Designing a minibinder against a phage protein from Bacillales

The target is a phage protein from Bacillales, or possibly one domain of it: MAVAELIGGLLEGILMSFPSKKNRTINNKFRLLRKESWYKEKYSALIQMNHSVRGFVEQTEIENILKDPEATKKFQIEFEKVLKKEDL

The starting minibinder is: SMTPAELFHKKLIKGLVRLNKKGTSYESLIEMLEKARAKVAPYVDKSPEAKKIFQSLTDAINVLEEDLND

Predicted starting complex, target first:
Amino acid sequence: MAVAELIGGLLEGILMSFPSKKNRTINNKFRLLRKESWYKEKYSALIQMNHSVRGFVEQTEIENILKDPEATKKFQIEFEKVLKKEDL
Amino acid sequence: SMTPAELFHKKLIKGLVRLNKKGTSYESLIEMLEKARAKVAPYVDKSPEAKKIFQSLTDAINVLEEDLND
């Protein structure tokens, strides 16, 4: 194996691990959710890796919803429907 | 339709969430993931699917480790 192939593999691994702007936005929304006790106590951090869960959260204005208790309750209901559909 | 690596990712996350709900600690999940990743590691340069599987295992470890360190 040439040294260039080894270096290329290391660089590819680093680049694949580098978060995209879209993933950073979605990950920040999950970070906000995990600060909520009702969320952190009930849900594993791992559910954020499910593609459907990520898509649902991506399209949700988490930052605004968490400021409004009524909107939070509606989010909780819809979120549970997504988890049930994904068997989580 | 899903590729084999995509199906693996979906089933992996479902299985880990279920184990955690039954009381398996994050530390135990990380140990299991590290062992699985080691079994896949020899194939990552030979198979694009193995590489994607390796990445799914790595991402899960990173998520759990980040939460443990908070």

Every structure and outcome here reflects how a prediction model sees the interface, and none was measured in a lab.

Round 1. What happens when the binder changes lysine 14 to arginine and leucine 16 to methionine in helix 1, and lysine 51 to leucine and leucine 64 to aspartate in helix 3?

Result: The set is predicted to impair binding. Neither the starting design nor the variant can be placed reliably on the target, so contacts offer no explanation. The starting design remains the incumbent, the best so far.

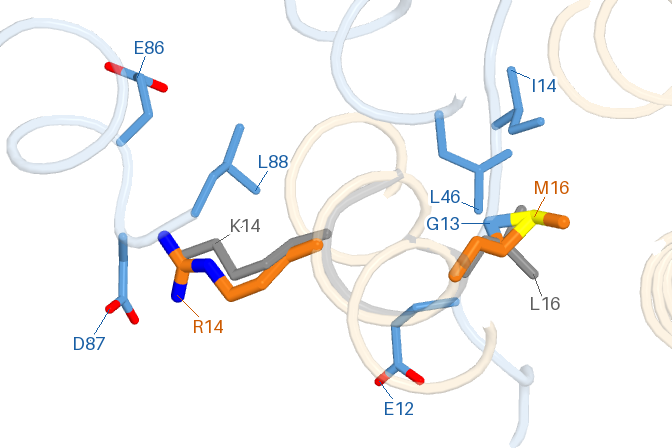
Binder lysine 14 to arginine and leucine 16 to methionine near target Leu46 and Asp87, with old side chains gray, new ones orange and target residues blue. Here and below, any dashes link polar atoms that lie close in one sampled model; some don't hold up in repeat predictions, and the text doesn't count them.

Round 2. What about tyrosine 26 to valine in helix 2, with glutamate 66 to proline in helix 3?

Result: This pair is predicted to be damaging and is dropped. The binder's position is still uncertain. Proline lacks the backbone hydrogen that helices rely on and may disturb helix 3, though it is not tested alone.

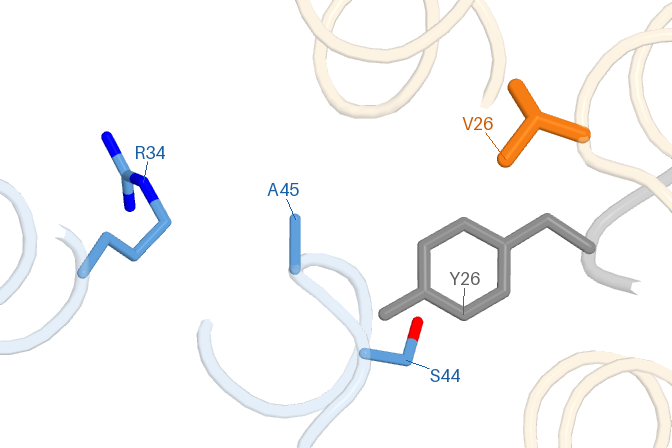
Binder tyrosine 26 to valine, with target Arg34, Ser44 and Ala45.

Round 3. How do arginine 18 to lysine in helix 1 and alanine 60 to tyrosine in helix 3 fare?

Result: They are predicted to impair binding, and the incumbent stays. One substitution keeps a positive charge and the other adds a bulky ring, but without a dependable pose the cause is unclear.

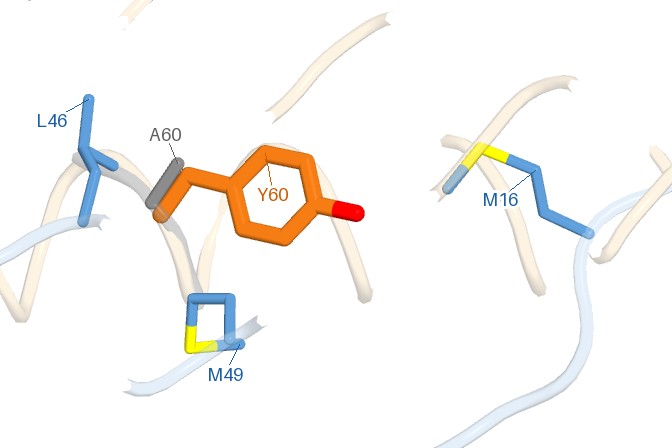
Binder alanine 60 to tyrosine, with target Met16, Leu46 and Met49.

Round 4. What does aspartate 59 to glutamate do in helix 3?

Result: The substitution is predicted to improve binding, and the variant becomes the incumbent. The binder now takes a definite position, with Glu59 resting against target Met49. Glutamate keeps the charge, adds a methylene group and generally suits helices better than aspartate, which may help this particular sequence settle.

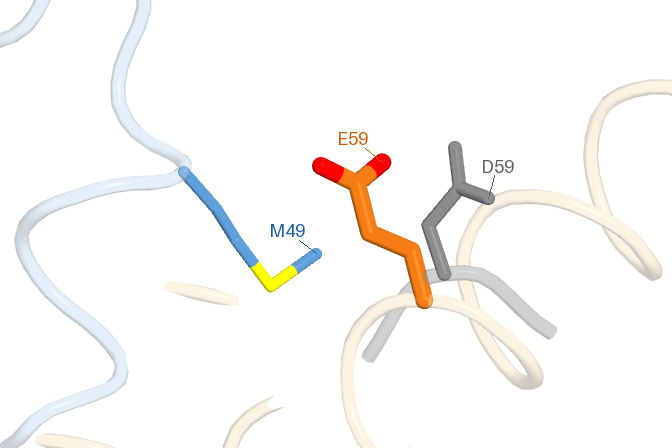
Binder aspartate 59 to glutamate, beside target Met49.

Round 5. What follows from histidine 9 to phenylalanine and isoleucine 13 to glutamine, both in helix 1?

Result: The pair is predicted to be severely damaging and is discarded. In the incumbent, His9 hydrogen-bonds to the backbone of target Met49 and lies against Met49 and His51, while Ile13 touches target Leu46 and Met49. The variant has no reliable placement. Phenylalanine cannot make that hydrogen bond, and glutamine brings a polar group to a greasy patch, so either could be responsible.

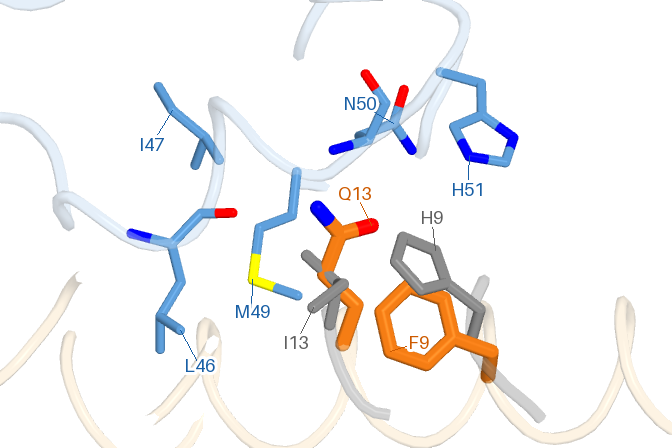
Binder histidine 9 to phenylalanine and isoleucine 13 to glutamine, with target Leu46, Met49 and His51.

Round 6. How does the design respond to leucine 16 to tyrosine in helix 1 and glutamate 59 to lysine in helix 3?

Result: Together they are predicted to impair binding, so neither is kept. The incumbent's Leu16 sits against target Leu46 and its Glu59 against target Met49, whereas the variant's pose is uncertain. The larger ring may fit poorly, or the reversed charge may be unwelcome.

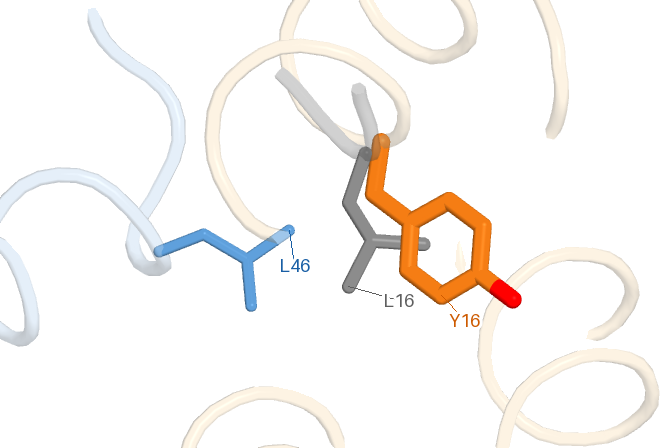
Binder leucine 16 to tyrosine, beside target Leu46.

Round 7. What is the effect of asparagine 20 to isoleucine in helix 1?

Result: It is predicted to be damaging, and the incumbent stands. Asn20 only grazes Ser44 in a target loop, yet with isoleucine the binder no longer docks convincingly. A branched hydrocarbon may be a poor neighbor for the serine's hydroxyl.

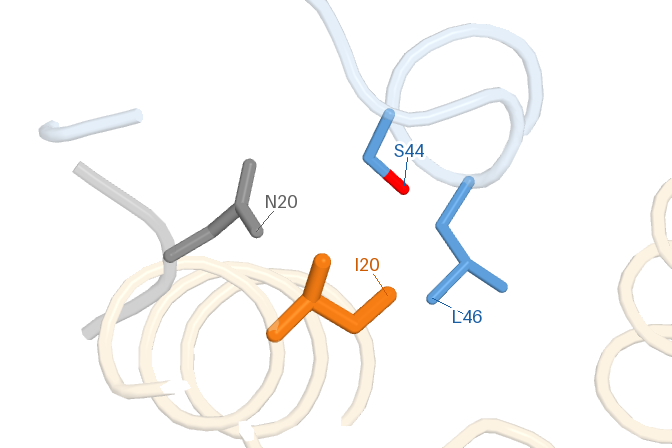
Binder asparagine 20 to isoleucine, with target Ser44 and Leu46.

Round 8. What comes of serine 56 to methionine and alanine 60 to tyrosine, a turn apart in helix 3?

Result: These are predicted to impair binding greatly and are set aside. Ser56 brushes target Met49 and Ala60 nestles against it, but enlarging both leaves the binder without a clear position. Crowding is a plausible reason. Tyr60 also features in round 3, again in company, so its own effect is unknown.

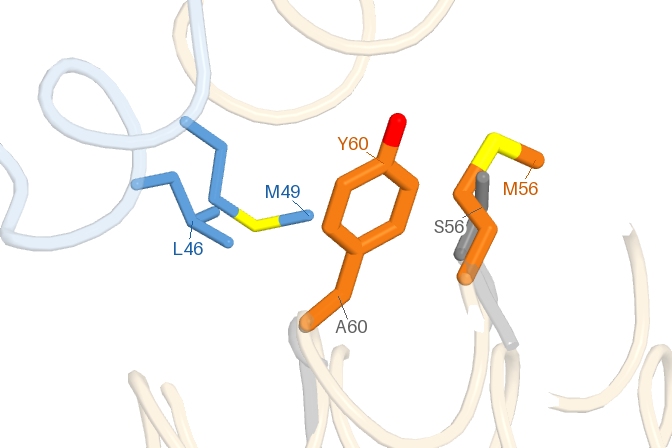
Binder serine 56 to methionine and alanine 60 to tyrosine, with target Leu46 and Met49.

Round 9. How about asparagine 20 to glutamine in helix 1, with phenylalanine 54 to tyrosine in helix 3?

Result: This combination is predicted to be advantageous and makes a new incumbent. Where Asn20 grazed target Ser44, Gln20 hydrogen-bonds to it, perhaps thanks to its longer reach. Position 54 has no consistent contact before or after. The binder also moves, giving up a hydrogen bond from its Tyr26 to the backbone of target Ala45 and a salt bridge from its Glu66 to target Arg34, so the new bond may be only part of the story.

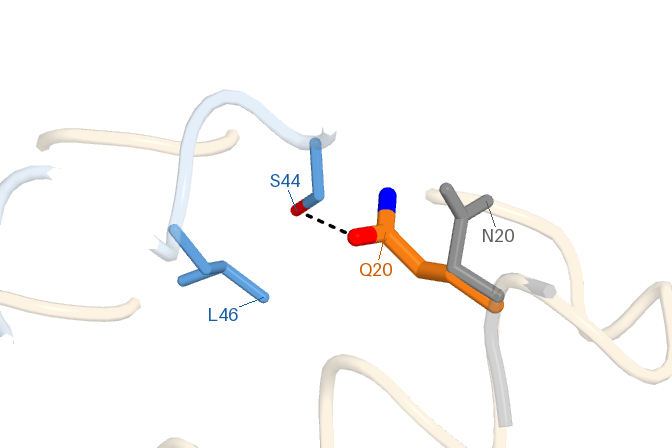
Binder asparagine 20 to glutamine, with target Ser44 and Leu46.

Round 10. What if isoleucine 13 to threonine in helix 1 joins lysine 51 to arginine, glutamate 66 to serine and aspartate 67 to serine in helix 3?

Result: The group is predicted to be highly damaging and is rejected. In the incumbent, Ile13 touches target Met49, and Asp67 forms salt bridges with target Arg34 and Lys40 while lying against Ala45. Binder Lys51 and Glu66 make no lasting contact. The variant cannot be placed with confidence, plausibly because it gives up both hydrophobic surface at 13 and charge at 67.

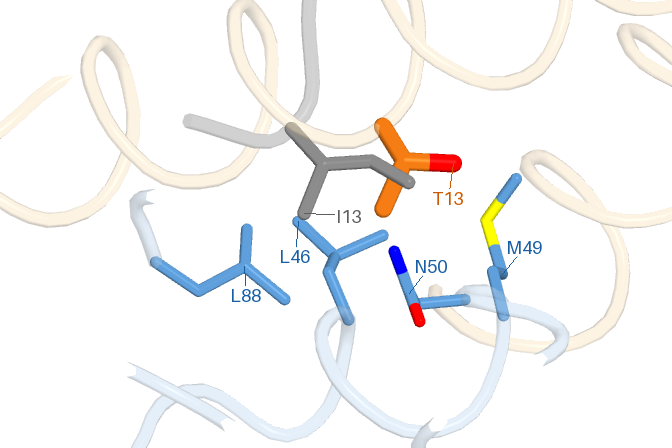
Binder isoleucine 13 to threonine, with target Leu46, Met49 and Asn50.

Round 11. What about histidine 9 to glutamine and glutamine 20 to glutamate in helix 1, aspartate 67 to glutamate in helix 3, and aspartate 70 to asparagine at the binder's tail?

Result: Binding is predicted to be greatly impaired, and the incumbent is unchanged. The substitutions look mild, but they alter His9's bond to the target Met49 backbone, Gln20's bond to target Ser44 and Asp67's salt bridges all at once. Asp70 has no regular partner in the incumbent. No trustworthy pose remains, suggesting that these polar contacts may depend on exact shape and charge.

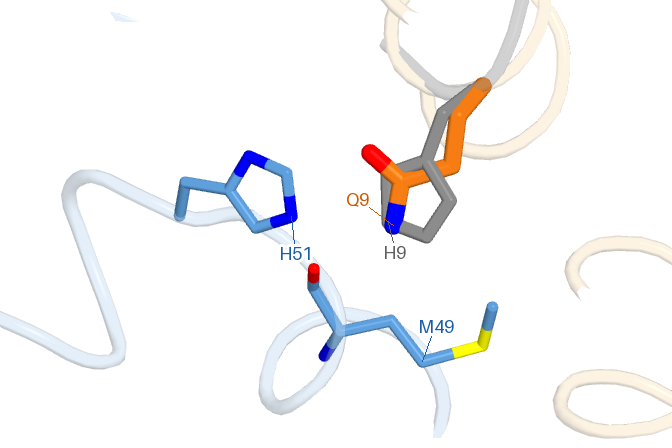
Binder histidine 9 to glutamine, with target Met49 and His51.

Round 12. What happens with lysine 11 to glycine in helix 1, tyrosine 26 to aspartate and methionine 32 to lysine in helix 2, and valine 63 to isoleucine in helix 3?

Result: The set is predicted to improve binding, and all of it carries forward. Val63 touched target Ala45, Leu46 and Met49, and the larger Ile63 also reaches Gln48. Binder Ile13 picks up target Asn50. Position 26 loses a faint contact with target Arg34, while 11 and 32 have no consistent partner either way. Fuller packing at 63 is an appealing explanation, but it is not isolated.

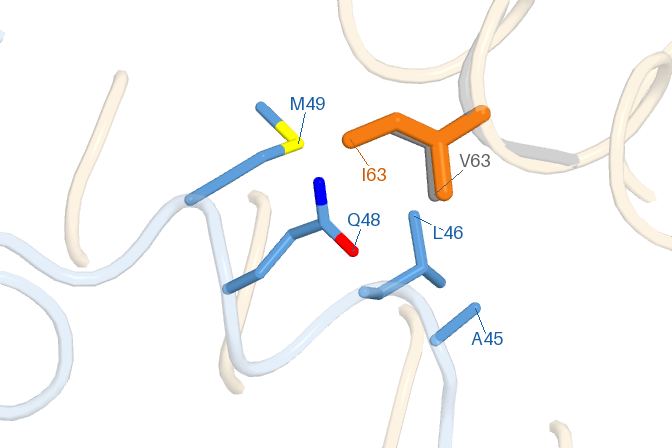
Binder valine 63 to isoleucine, with target Ala45, Leu46, Gln48 and Met49.

Round 13. How do leucine 7 to valine and phenylalanine 8 to arginine fare in helix 1?

Result: They are predicted to be strongly damaging and are dropped. Neither original residue engages the target consistently. In the repositioned variant, Val7 grazes target Glu12, and Arg8 touches target Leu11, Glu12 and Gly13, hydrogen-bonding to the backbones of Leu11 and Glu12. Binder Ile53 also meets target Leu10. These added contacts do not explain the decline, though Leu7 and Phe8 may support the binder's own fold.

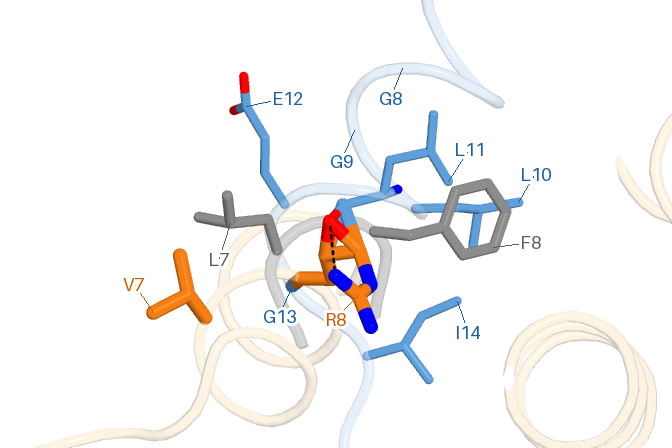
Binder leucine 7 to valine and phenylalanine 8 to arginine, with target Leu11, Glu12 and Gly13.

Round 14. What do isoleucine 63 to glutamate and aspartate 67 to asparagine do in helix 3?

Result: The pair is predicted to impair binding severely, leaving the incumbent in place. As the binder shifts, Glu63 gains a hydrogen bond to target Gln48 and still touches Met49, but loses Ile63's contacts with Ala45 and Leu46. Position 67 rests against target Ala45 in both designs. The hydrogen bond probably cannot repay the lost hydrophobic packing, although removing the charge at 67 may also matter.

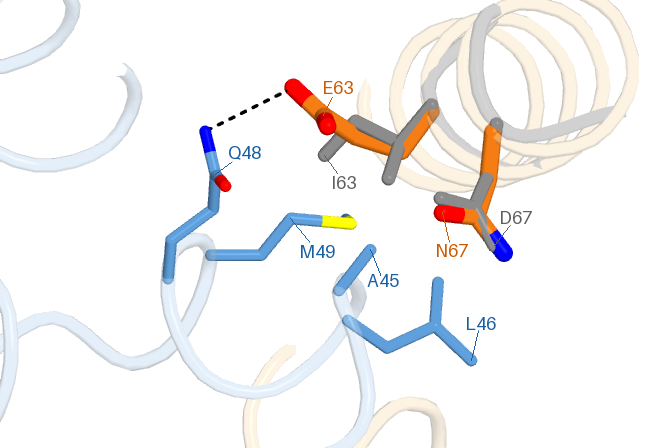
Binder isoleucine 63 to glutamate and aspartate 67 to asparagine, with target Ala45, Leu46, Gln48 and Met49.

Round 15. What follows from glutamate 49 to leucine and glutamate 59 to aspartate, both in the binder's helix 3?

Result: These substitutions are predicted to be advantageous, and the variant takes over as incumbent. Binder position 49 has no persistent contact in either form, and Asp59 touches target Met49 just as Glu59 did. The binder moves, and its Ile13 leaves target Asn50. The contacts do not explain the gain. Since this reverses round 4, glutamate at 59 is evidently not required in this background.

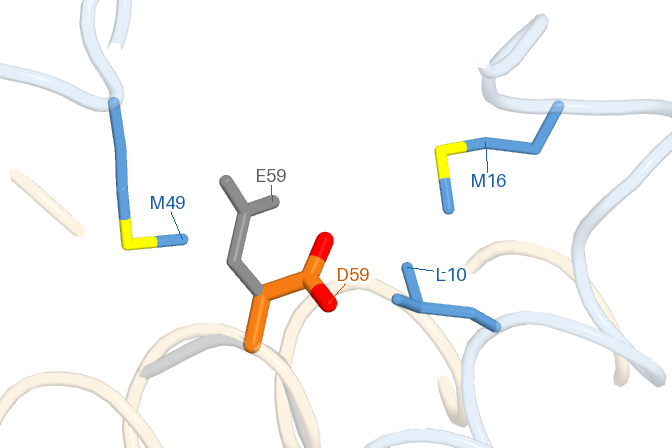
Binder glutamate 59 to aspartate, with target Leu10, Met16 and Met49.

Round 16. How does helix 1 take lysine 14 to phenylalanine and leucine 16 to methionine?

Result: The pair is predicted to be very damaging and is not kept. Position 14 still touches target Asp87, position 16 still touches target Leu46, and binder Ile13 regains target Asn50, so the contacts reveal little. Losing a positive charge near the target's acidic tail, or leucine's branched shape at 16, might be the cost.

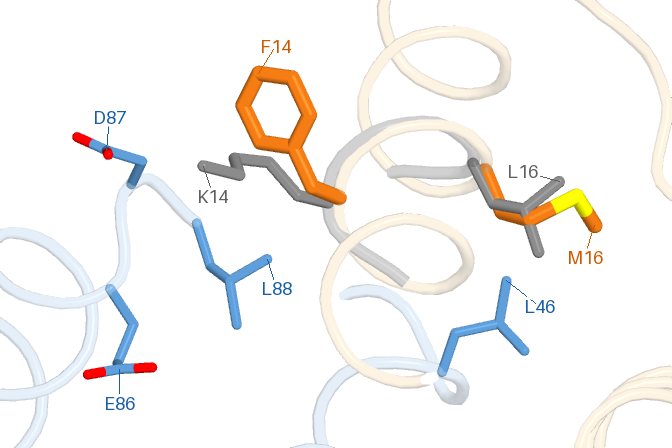
Binder lysine 14 to phenylalanine and leucine 16 to methionine, with target Leu46, Glu86 and Asp87.

Round 17. What about lysine 10 to tyrosine and valine 17 to isoleucine in helix 1?

Result: They are predicted to impair binding, and the incumbent holds. Tyr10 trades the lysine's salt bridge with target Glu86 for a hydrogen bond and contact with His51. Ile17 touches target Ser44 and Leu46, where Val17 touched Leu88. Binder Lys14 and Lys21 also let go of target Asp87 and Leu88. Binder Ile13 gains target Asn50 and binder Glu66 pairs with target Arg31, but these apparently do not offset releasing the target's tail.

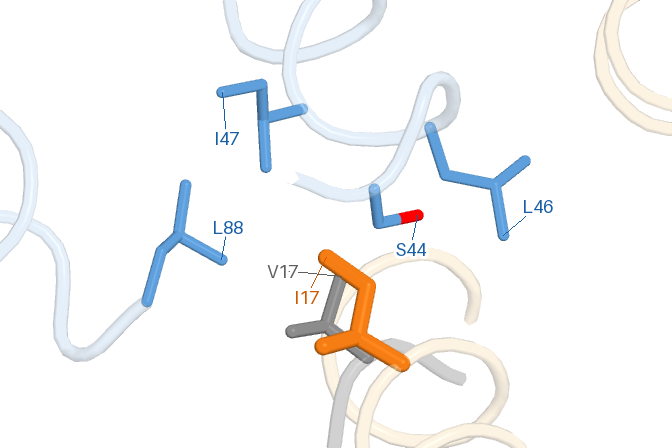
Binder valine 17 to isoleucine, with target Ser44, Leu46 and Leu88.

The best design overall is the incumbent from round 15: SMTPAELFHKGLIKGLVRLQKKGTSDESLIEKLEKARAKVAPYVDKSPLAKKIYQSLTDAINILEEDLND

It is predicted to bind far better than the starting design, with a confidently modelled interface. It differs by Gly11, Gln20, Asp26, Lys32, Leu49, Tyr54 and Ile63, of which only Gln20 and Ile63 consistently touch the target.

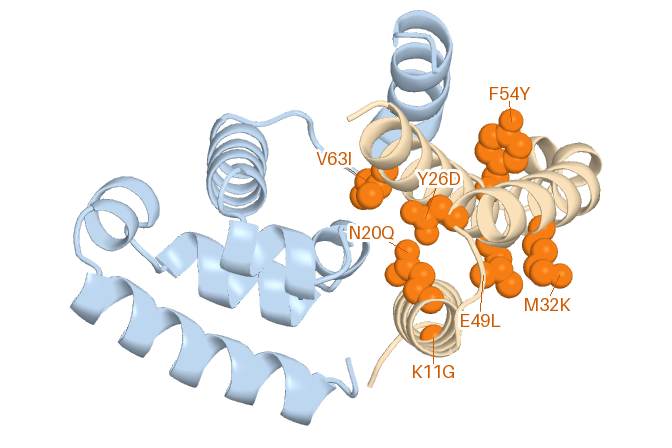
The final complex, with the target pale blue, the binder pale orange and the side chains that differ from the start as orange spheres.

The predictions favor a binder that covers target Leu46 and Met49 with modestly sized hydrophobic side chains from helices 1 and 3: Ile13, Leu16, Ala60, Ile63 and Leu64. Alongside them, binder Asp59 touches target Met49, where glutamate also serves, and binder Gln55 touches target Met16.

Around that center, they favor well-matched polar groups. Binder His9 hydrogen-bonds to the target Met49 backbone, and the neutral amide of Gln20 to target Ser44. The target's tail is held by Lys10 at Glu86, Lys14 at Asp87, and Val17 and Lys21 at Leu88. Acidic side chains suit the binder's far end, where Asp67 pairs with target Arg34, and Asp70 with Arg34 and Lys40.

The predictions argue against polar residues at binder positions 13 and 63, bulk at 16, 56 and 60, isoleucine at 20, and replacing His9, the lysines facing the tail or the Leu7 and Phe8 pair. Apart from isoleucine at 20, these cautions come from grouped substitutions, so they are less certain for any single position.